How does a small protein hold on to a surface that is both greasy and strongly basic? This patch of a bacterial GxxExxY protein places leucines and an aromatic ring among lysines and arginines, with strand backbone exposed between them. A binder must cover the greasy parts without bringing the wrong charge to the basic ones. Every structure and every binding outcome here is a computational inference, not an observation.

The target sequence: MEEKILYKDESYELVGCAYRVFNSLGYGDHERIYGNAYVIELEEKGFKFKRELCCRRFHKGKQVGKYFLDFLVKKEHHIVVELKVGREIHLRFKKQVLQYLQATGIRLGIIFLFSPSGVVFERIIL
The starting binder, 63 residues long: MIKIYSKEQLNMIKQLVSFIFEDSKNSKNYKKVEKLIKAMQKAKNKKEYQKLLKKFQEILEEE

Folding the sequences together gives this model.
């Protein structure tokens, strides 16, 4: 029995968005530029989205830091999307996405890496 | 004394709720979720917190 891809149509659409961004911009731009281009793609494909998910970290009730996830998107399902520029998807980024999924109950996150050799992505599934 | 079982989780949950219900603040589910979040903030112990969290997640599955 073949396994079904979770949220297959949305997942394919979001991957397509990343490929079109990379096909247009190539490698070498600041990460924010890829994010801005991805917004244009999300709007064109009819996704509702929120940018810059602020995730605060605490010690003894006091905020000691924060990090941001790039997008929370919705067409049929809620999906977290994270964009990175570089050569590899760092383990820290995977843990941050998984942590958000675990805290919220969202089932899917996708990390897109814009690398010198192309787009690489990894799906994080709760 | 403030009882904090997961400030990170509550922060993320509030963000998600704001997004999901941006255009539906009068909905039945929004009212239920707001009430649950307030109760989670005031939970007396971890067992109560986890029970409320489960109810919250069940409502979000409807959205």
């Amino acid at each position: 029995m073949e396994e079904k891809i979770l949220y297959k149509d949305e997942s394919y659409e979001l991957v397509g968005c990343a490929y079109r961004v990379f096909n247009s911009l190539g490698y070498g731009d600041h990460e924010r530029i890829y994010g801005n281009a991805y917004v244009i793609e999300l709007e064109e494909k009819g996704f509702k989205f929120k940018r810059e998910l602020c995730c605060r970290r605490f010690h003894k009730g006091k905020q000691v830091g924060k990090y941001f996830l790039d997008f929370l998107v919705k067409k049929e399902h809620h999906i977290v999307v994270e964009l990175k520029v570089g050569r590899e998807i760092h383990l820290r980024f995977k843990k941050q996405v998984l942590q958000y999924l675990q805290a919220t109950g969202i089932r899917l996150g996708i990390i897109f890496l814009f690398s010198p050799s192309g787009v690489v992505f990894e799906r994080i599934i709760l | 004394m403030i009882k904090i079982y997961s400030k990170e989780q509550l922060n993320m949950i509030k963000q998600l709720v704001s997004f999901i219900f941006e255009d539906s603040k009068n909905s039945k589910n929004y009212k239920k979720v707001e009430k649950l979040i307030k109760a989670m903030q005031k939970a007396k112990n971890k067992k109560e917190y986890q029970k409320l969290l489960k109810k919250f997640q069940e409502i979000l599955e409807e959205e």

In the starting model, helix 1 of the binder does most of the work. Its E8 pairs with the target's R57, its M12 and L16 cover nonpolar ground, and its F19 sits among the target's K48, F49, K50, L72, K74 and H78. Each variant below changes the parent sequence, meaning the best design so far.

## Variant 1: K7E, E63Q

What happens when K7, early in helix 1, becomes acidic and E63, at the chain's end, becomes neutral? Predicted binding is stronger, and both replacements carry forward. K7 packs on the target's F58 and G61 and hydrogen-bonds to the G61 backbone; E7 keeps only F58. Q63 gains a hydrogen bond from its own backbone to the target's K48. Removing a positive charge from a basic neighborhood may help, though the two replacements are not separated.

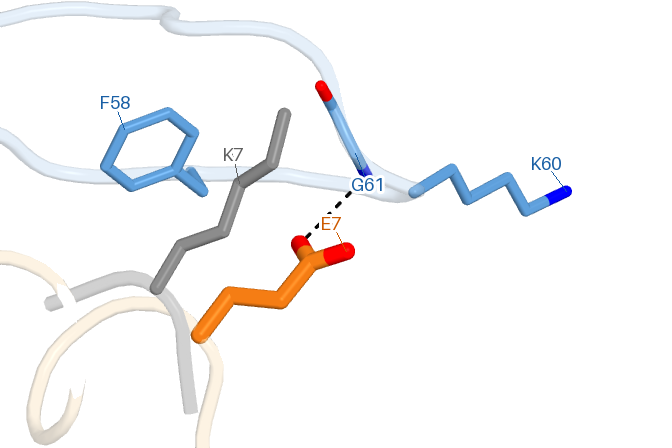
K7E in close-up, with the old side chain gray, the new one orange and the target's F58, K60 and G61 blue. Each close-up shows one of several predicted models, with close polar atoms joined by dashes; only those that persist from model to model count as bonds in the text.

## Variant 2: M12N, F19L, F56L, Q57N

Can four side chains be trimmed or made more polar, two in helix 1 and two in helix 3? Predicted affinity decreases, and the parent sequence stays. N12 gains a hydrogen bond to the target's R56 backbone but loses M12's packing on Q99 and Y100. L19 no longer reaches L72, and N57 keeps its bond to the T104 backbone but loses its packing. F56 had little contact to lose. Smaller side chains probably cover less of the target, but no single replacement can be blamed.

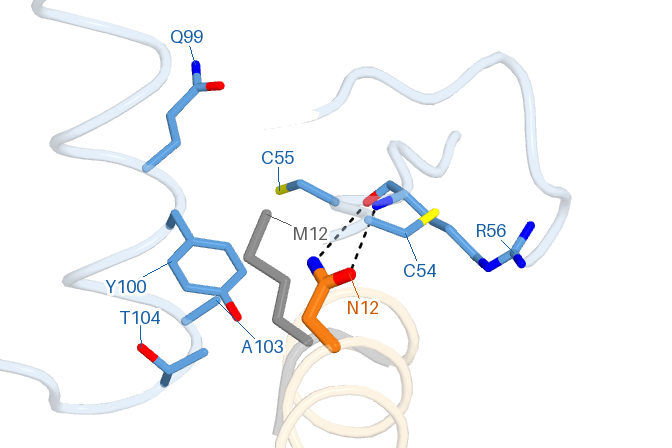
M12N in close-up, with the target's C54, C55, R56, Q99, Y100, A103 and T104.

## Variant 3: I20F, L60F

Is there room for two aromatic rings, one late in helix 1 and one in helix 3? Predicted binding is far weaker, and neither is kept. In the parent sequence, I20 packs on the target's L72 and H78, while L60 only grazes H78. The variant's predicted placement is too uncertain for its contacts to be read. Excess bulk is a possible cause, at either position or both.

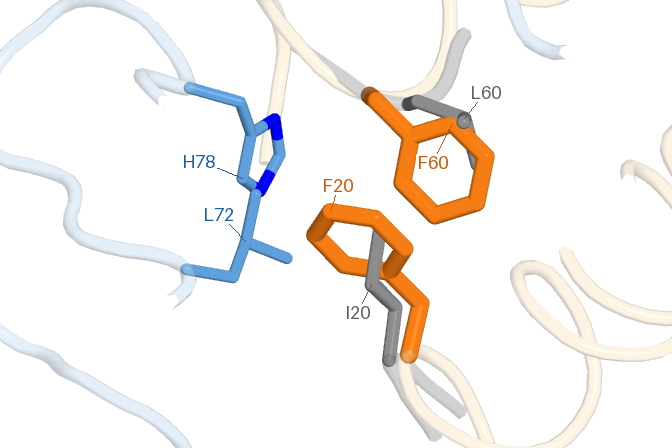
I20F and L60F laid onto the earlier design's pose, with the target's L72 and H78.

## Variant 4: I20T

What if I20 instead becomes small and partly polar? Predicted affinity increases, and T20 joins the parent sequence. I20 packs on the target's L72 and H78; T20 gives up L72, still packs on H78 and adds a hydrogen bond to it. F19's backbone also bonds to K48 again. A polar group beside a histidine plausibly suits this edge better than pure grease.

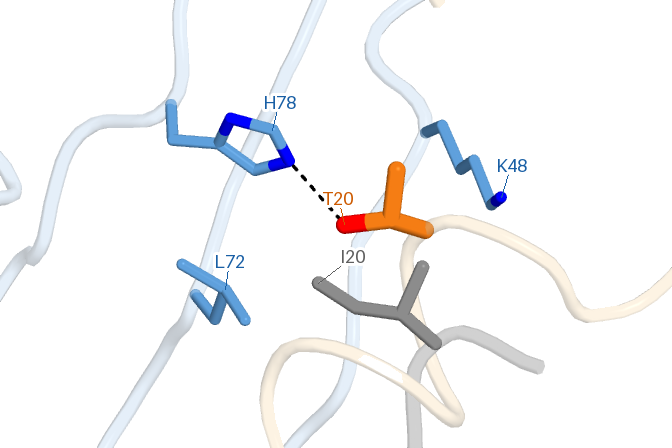
I20T in close-up, with the target's K48, L72 and H78.

## Variant 5: M12K, Q15E

Would one new positive and one new negative charge help the middle of helix 1? Predicted binding is weaker, so both are dropped. K12 still packs on the target's C55 and Y100 but loses Q99 and A103. Q15 packs on K50 and L53 and hydrogen-bonds to Y100 and the C54 backbone; E15 holds none of these steadily. Binder residue E8 also shifts its salt bridge from R57 to R56. The lost polar contacts at position 15 may matter, but the pair leaves this open.

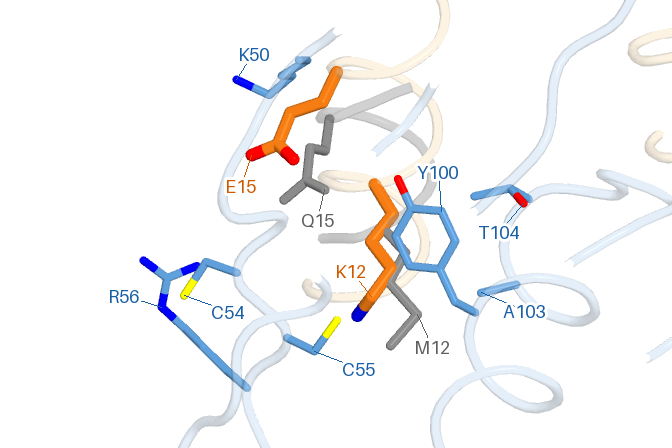
M12K and Q15E in close-up, with the target's K50, C54, C55, R56, Y100, A103 and T104.

## Variant 6: F19Y

Does a single added hydroxyl matter on F19, near the end of helix 1? It does: predicted affinity decreases, and F19 stays. F19 packs on the target's K48, F49, K50, L72, K74 and H78, and its backbone bonds to K48. Y19 packs only on K50 and L53, and a new salt bridge from the binder's E22 to K50 does not make up the difference. The extra polar group probably sits poorly where the plain ring fits.

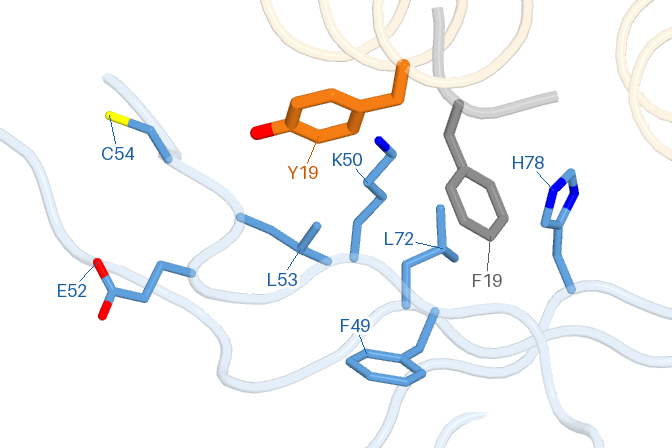
F19Y in close-up, with the target's F49, K50, E52, L53, C54, L72 and H78.

## Variant 7: Q15M, E61Q

Can position 15 do without its polar group, while E61 in helix 3 loses its charge? Predicted binding is essentially unchanged, and the parent sequence stays. M15 loses Q15's hydrogen bonds to Y100 and the C54 backbone, but keeps its packing on K50 and L53 and adds C54. Q61 merely brushes H77. Greasy contact may compensate for the lost hydrogen bonds.

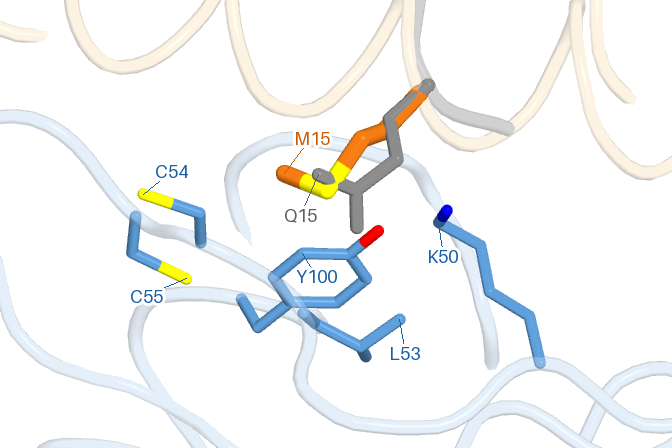
Q15M in close-up, with the target's K50, L53, C54, C55 and Y100.

## Variant 8: E7Q

Does E7 need its negative charge? Apparently not: predicted affinity holds level, and E7 remains. Q7 packs on the target's F58, as E7 does, and also on G61, while the binder's Q9 loses its hydrogen bond to the A103 backbone. What seems to count here is the absence of a positive charge, not the presence of a negative one.

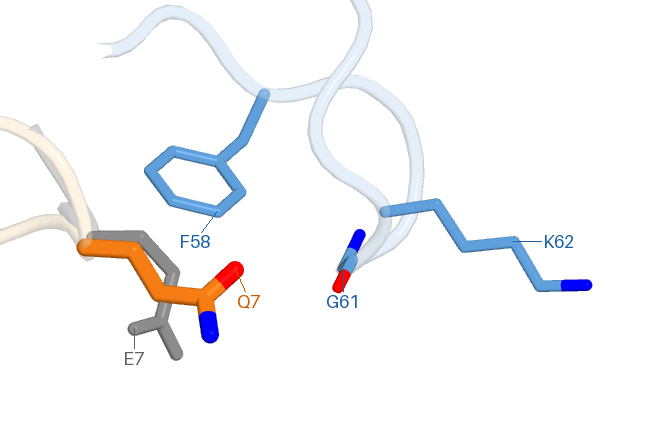
E7Q in close-up, with the target's F58, G61 and K62.

## Variant 9: Q15P, F19R

What do a proline and an arginine do to the contact face of helix 1? Predicted binding is far weaker, and both are rejected. The parent sequence relies here on Q15's hydrogen bonds and F19's broad packing, but the variant has no reliably predicted pose to compare. Proline tends to disrupt helices, a likely contributor, though F19R may do as much harm.

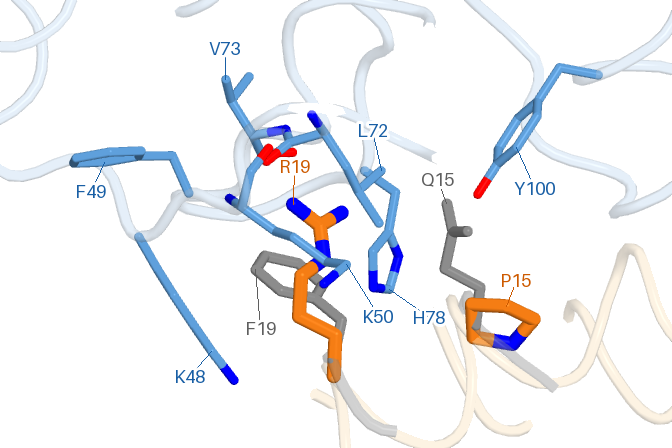
F19R and Q15P laid onto the earlier design's pose, with the target's K48, F49, K50, L72, V73, H78 and Y100.

## Variant 10: I13M, L16Q, Q57G, E61L

Can greasy and polar side chains be redistributed, with two changes in helix 1 and two in helix 3? Predicted affinity falls sharply, and none is kept. The binder settles in a different pose. L16 packs on the target's L72, H78, T104 and I106, whereas Q16 meets R56. M13 packs on T104, G57 only grazes L72 and H78, and L61 now packs on K48, F49, L72 and K74. Losing a nonpolar anchor at 16 may contribute, but four replacements share the result.

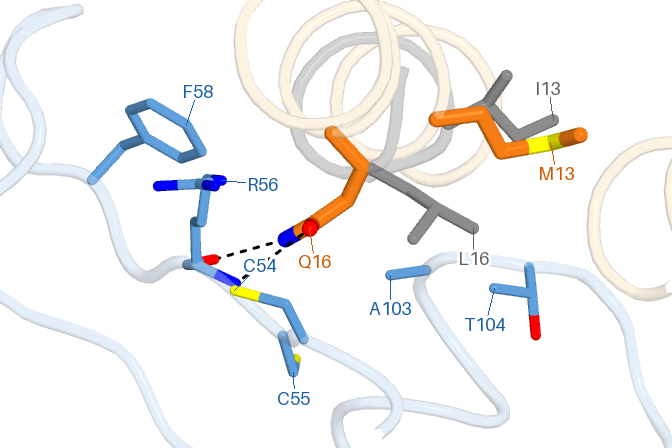
L16Q and I13M, with the old binder laid onto the new pose, and the target's C54, C55, R56, F58, A103 and T104.

## Variant 11: M12F, Q15S

How about a larger side chain at 12 and a shorter one at 15? Predicted binding is far weaker, and the parent sequence stands. F12 keeps M12's packing on the target's C55, Y100 and A103, losing only Q99. S15 swaps Q15's contacts for one hydrogen bond to K50, and E8 loses its salt bridge to R57. Serine is probably too short to replace glutamine, but these contacts don't fully explain so large a drop.

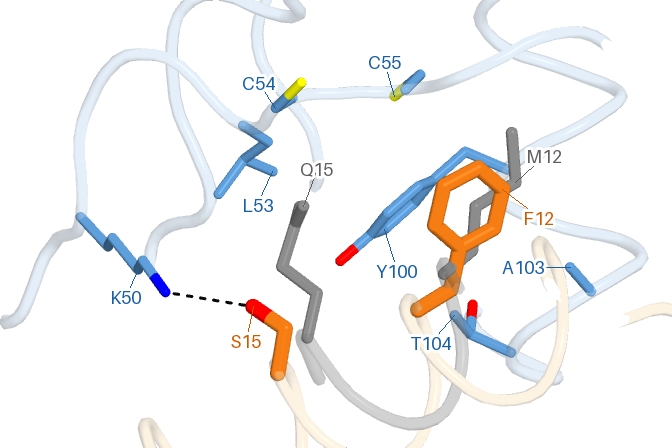
M12F and Q15S in close-up, with the target's K50, L53, C54, C55, Y100, A103 and T104.

## Variant 12: Q57A

Is the polar end of Q57, in helix 3, needed? Predicted affinity barely moves, and Q57 stays. A57 keeps the packing on the target's G105 but cannot make Q57's side-chain hydrogen bond to the T104 backbone. Q9's bond to the A103 backbone disappears too. These hydrogen bonds seem to add little to the prediction.

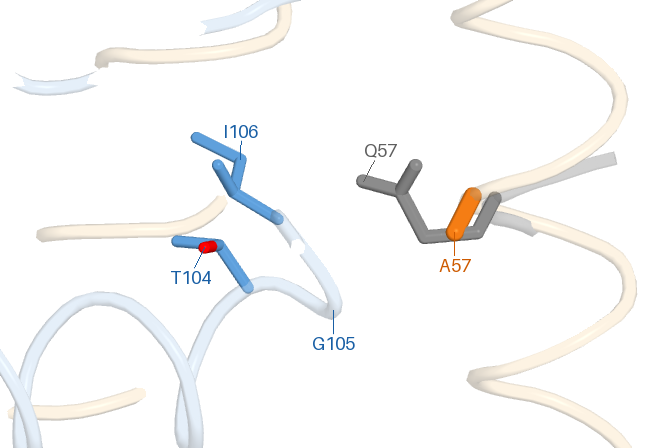
Q57A in close-up, with the target's T104, G105 and I106.

## Variant 13: E7N

What if position 7 is both neutral and shorter? Predicted binding stays about level, and E7 is retained. E7 packs on the target's F58; N7 has no steady contact at all. That contact is probably worth little.

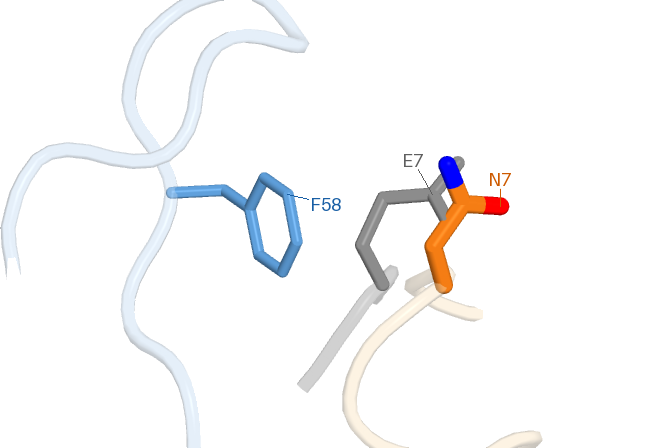
E7N in close-up, with the target's F58.

## Variant 14: E8L, I13L, L16Q, E22Y

Can helix 1 trade its acidic E8 for leucine while I13, L16 and the nearby loop residue E22 change too? Predicted affinity drops steeply, and all four are discarded. In the parent sequence, E8 forms a salt bridge with the target's R57 and L16 packs on L72, H78, T104 and I106. The variant's pose is too uncertain to show what replaces them. Losing a negative charge opposite an arginine is one plausible cause among several.

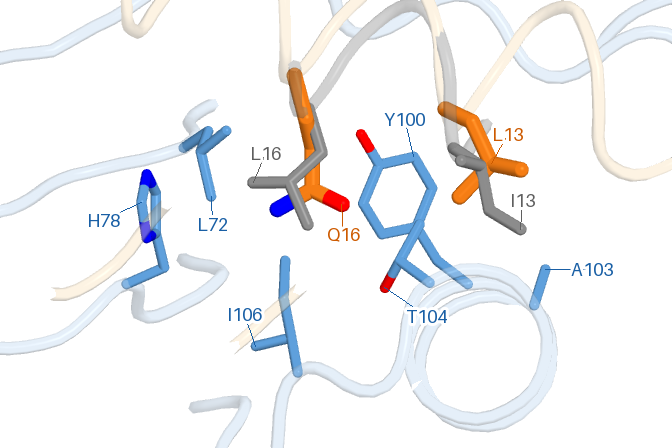
L16Q and I13L in close-up, with the target's L72, H78, Y100, A103, T104 and I106.

## Variant 15: Y5T, N11E, M12K, Q41E

Do new charges at 11 and 12 in helix 1 help, alongside Y5T in the first loop and Q41E in helix 2? Predicted binding is stronger, and all four join the parent sequence. N11 only grazes the target's C54, C55 and R56; E11 forms a salt bridge with R56 and hydrogen-bonds to its backbone. K12 keeps C55, Y100 and A103. T5 only brushes F58, E41 touches nothing, and the binder's I2 now packs on K95 and Q99. Pairing an acid with R56 is the likeliest benefit, though it is not isolated.

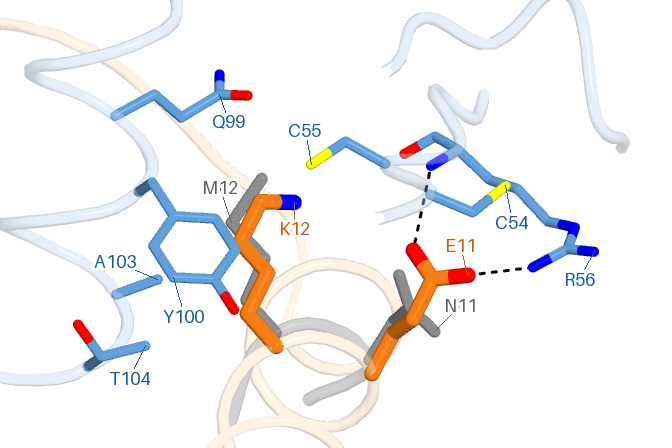
M12K and N11E in close-up, with the target's C54, C55, R56, Q99, Y100, A103 and T104.

## Variant 16: Q9Y, E11Q, F19M, Q63D

Can helix 1 take a tyrosine at 9, a neutral residue at 11 and a flexible one at 19, with an acid at 63? Predicted affinity decreases greatly, and the parent sequence holds. Y9 packs on the target's Q102 and A103 but loses Q9's bond to the A103 backbone. Q11 still bonds to the R56 backbone, without the salt bridge. M19 keeps only K50 from F19's wide contact set and adds L53, while D63 loses its backbone bond to K74. Losing the aromatic ring may weigh heavily, but the four changes are entangled.

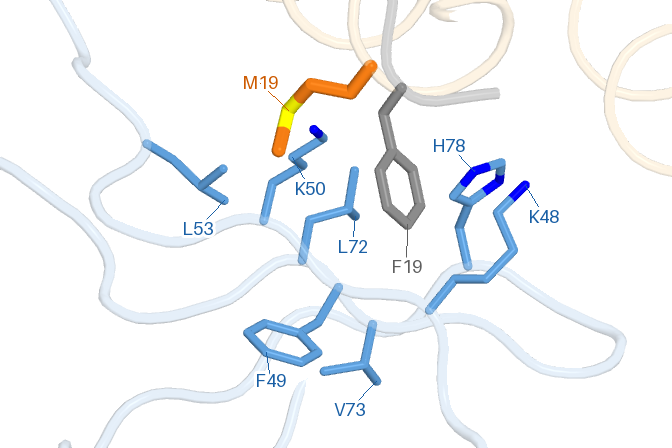
F19M in close-up, with the target's K48, F49, K50, L53, L72, V73 and H78.

## Variant 17: E8K, E11H

What if both acids facing the arginines are replaced, E8 by lysine and E11 by histidine? Predicted binding is weaker, and both acids stay. K8 keeps its packing on the target's F58 but loses the salt bridge to R57 and the bond to the F58 backbone. H11 still bonds to the R56 backbone and packs on R56, without the salt bridge. Lysine opposite arginine is like charge facing like, a probable penalty, though each position's share is unknown.

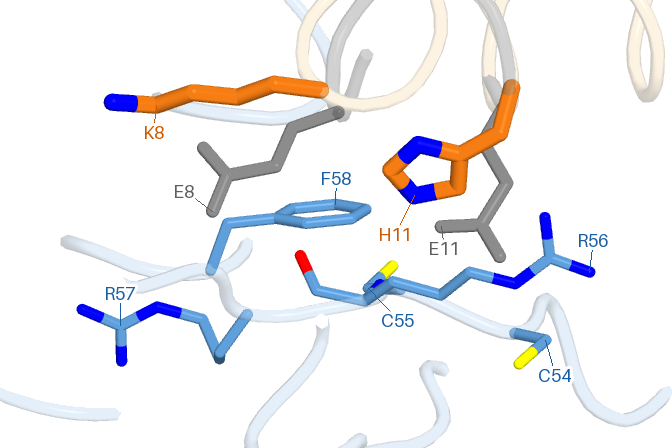
E11H and E8K in close-up, with the target's C54, C55, R56, R57 and F58.

## What this target wants

The best design overall is the one from variant 15, carrying Y5T, K7E, N11E, M12K, I20T, Q41E and E63Q. Its predicted binding is far stronger than the starting design's.

The final sequence: MIKITSEEQLEKIKQLVSFTFEDSKNSKNYKKVEKLIKAMEKAKNKKEYQKLLKKFQEILEEQ

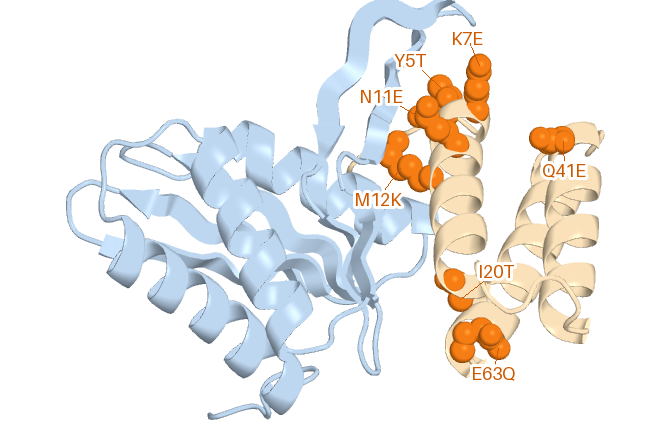
The whole final complex, with the target pale blue, the binder pale orange and the side chains that differ from the start as orange spheres.

The predictions favor a helix 1 that matches both characters of the site. Position 19 wants phenylalanine: tyrosine alone weakens predicted binding, and every variant with leucine, methionine or arginine there also does worse, though in company. Positions 8 and 11 appear to want acids facing the target's R57 and R56, while position 20 favors threonine beside H78. Leucine at 16 looks worth keeping for its nonpolar packing, although it was only ever replaced alongside other residues.

Other positions are more forgiving. Position 15 accepts glutamine or methionine, while glutamate, serine and proline appear only in weaker variants. Position 12 can carry methionine or lysine. Position 7 tolerates glutamate, glutamine or asparagine, and position 57 accepts alanine, so neither seems to be an anchor. The predictions advise against placing positive charge opposite the arginines, putting proline within the helix, or giving up F19's ring.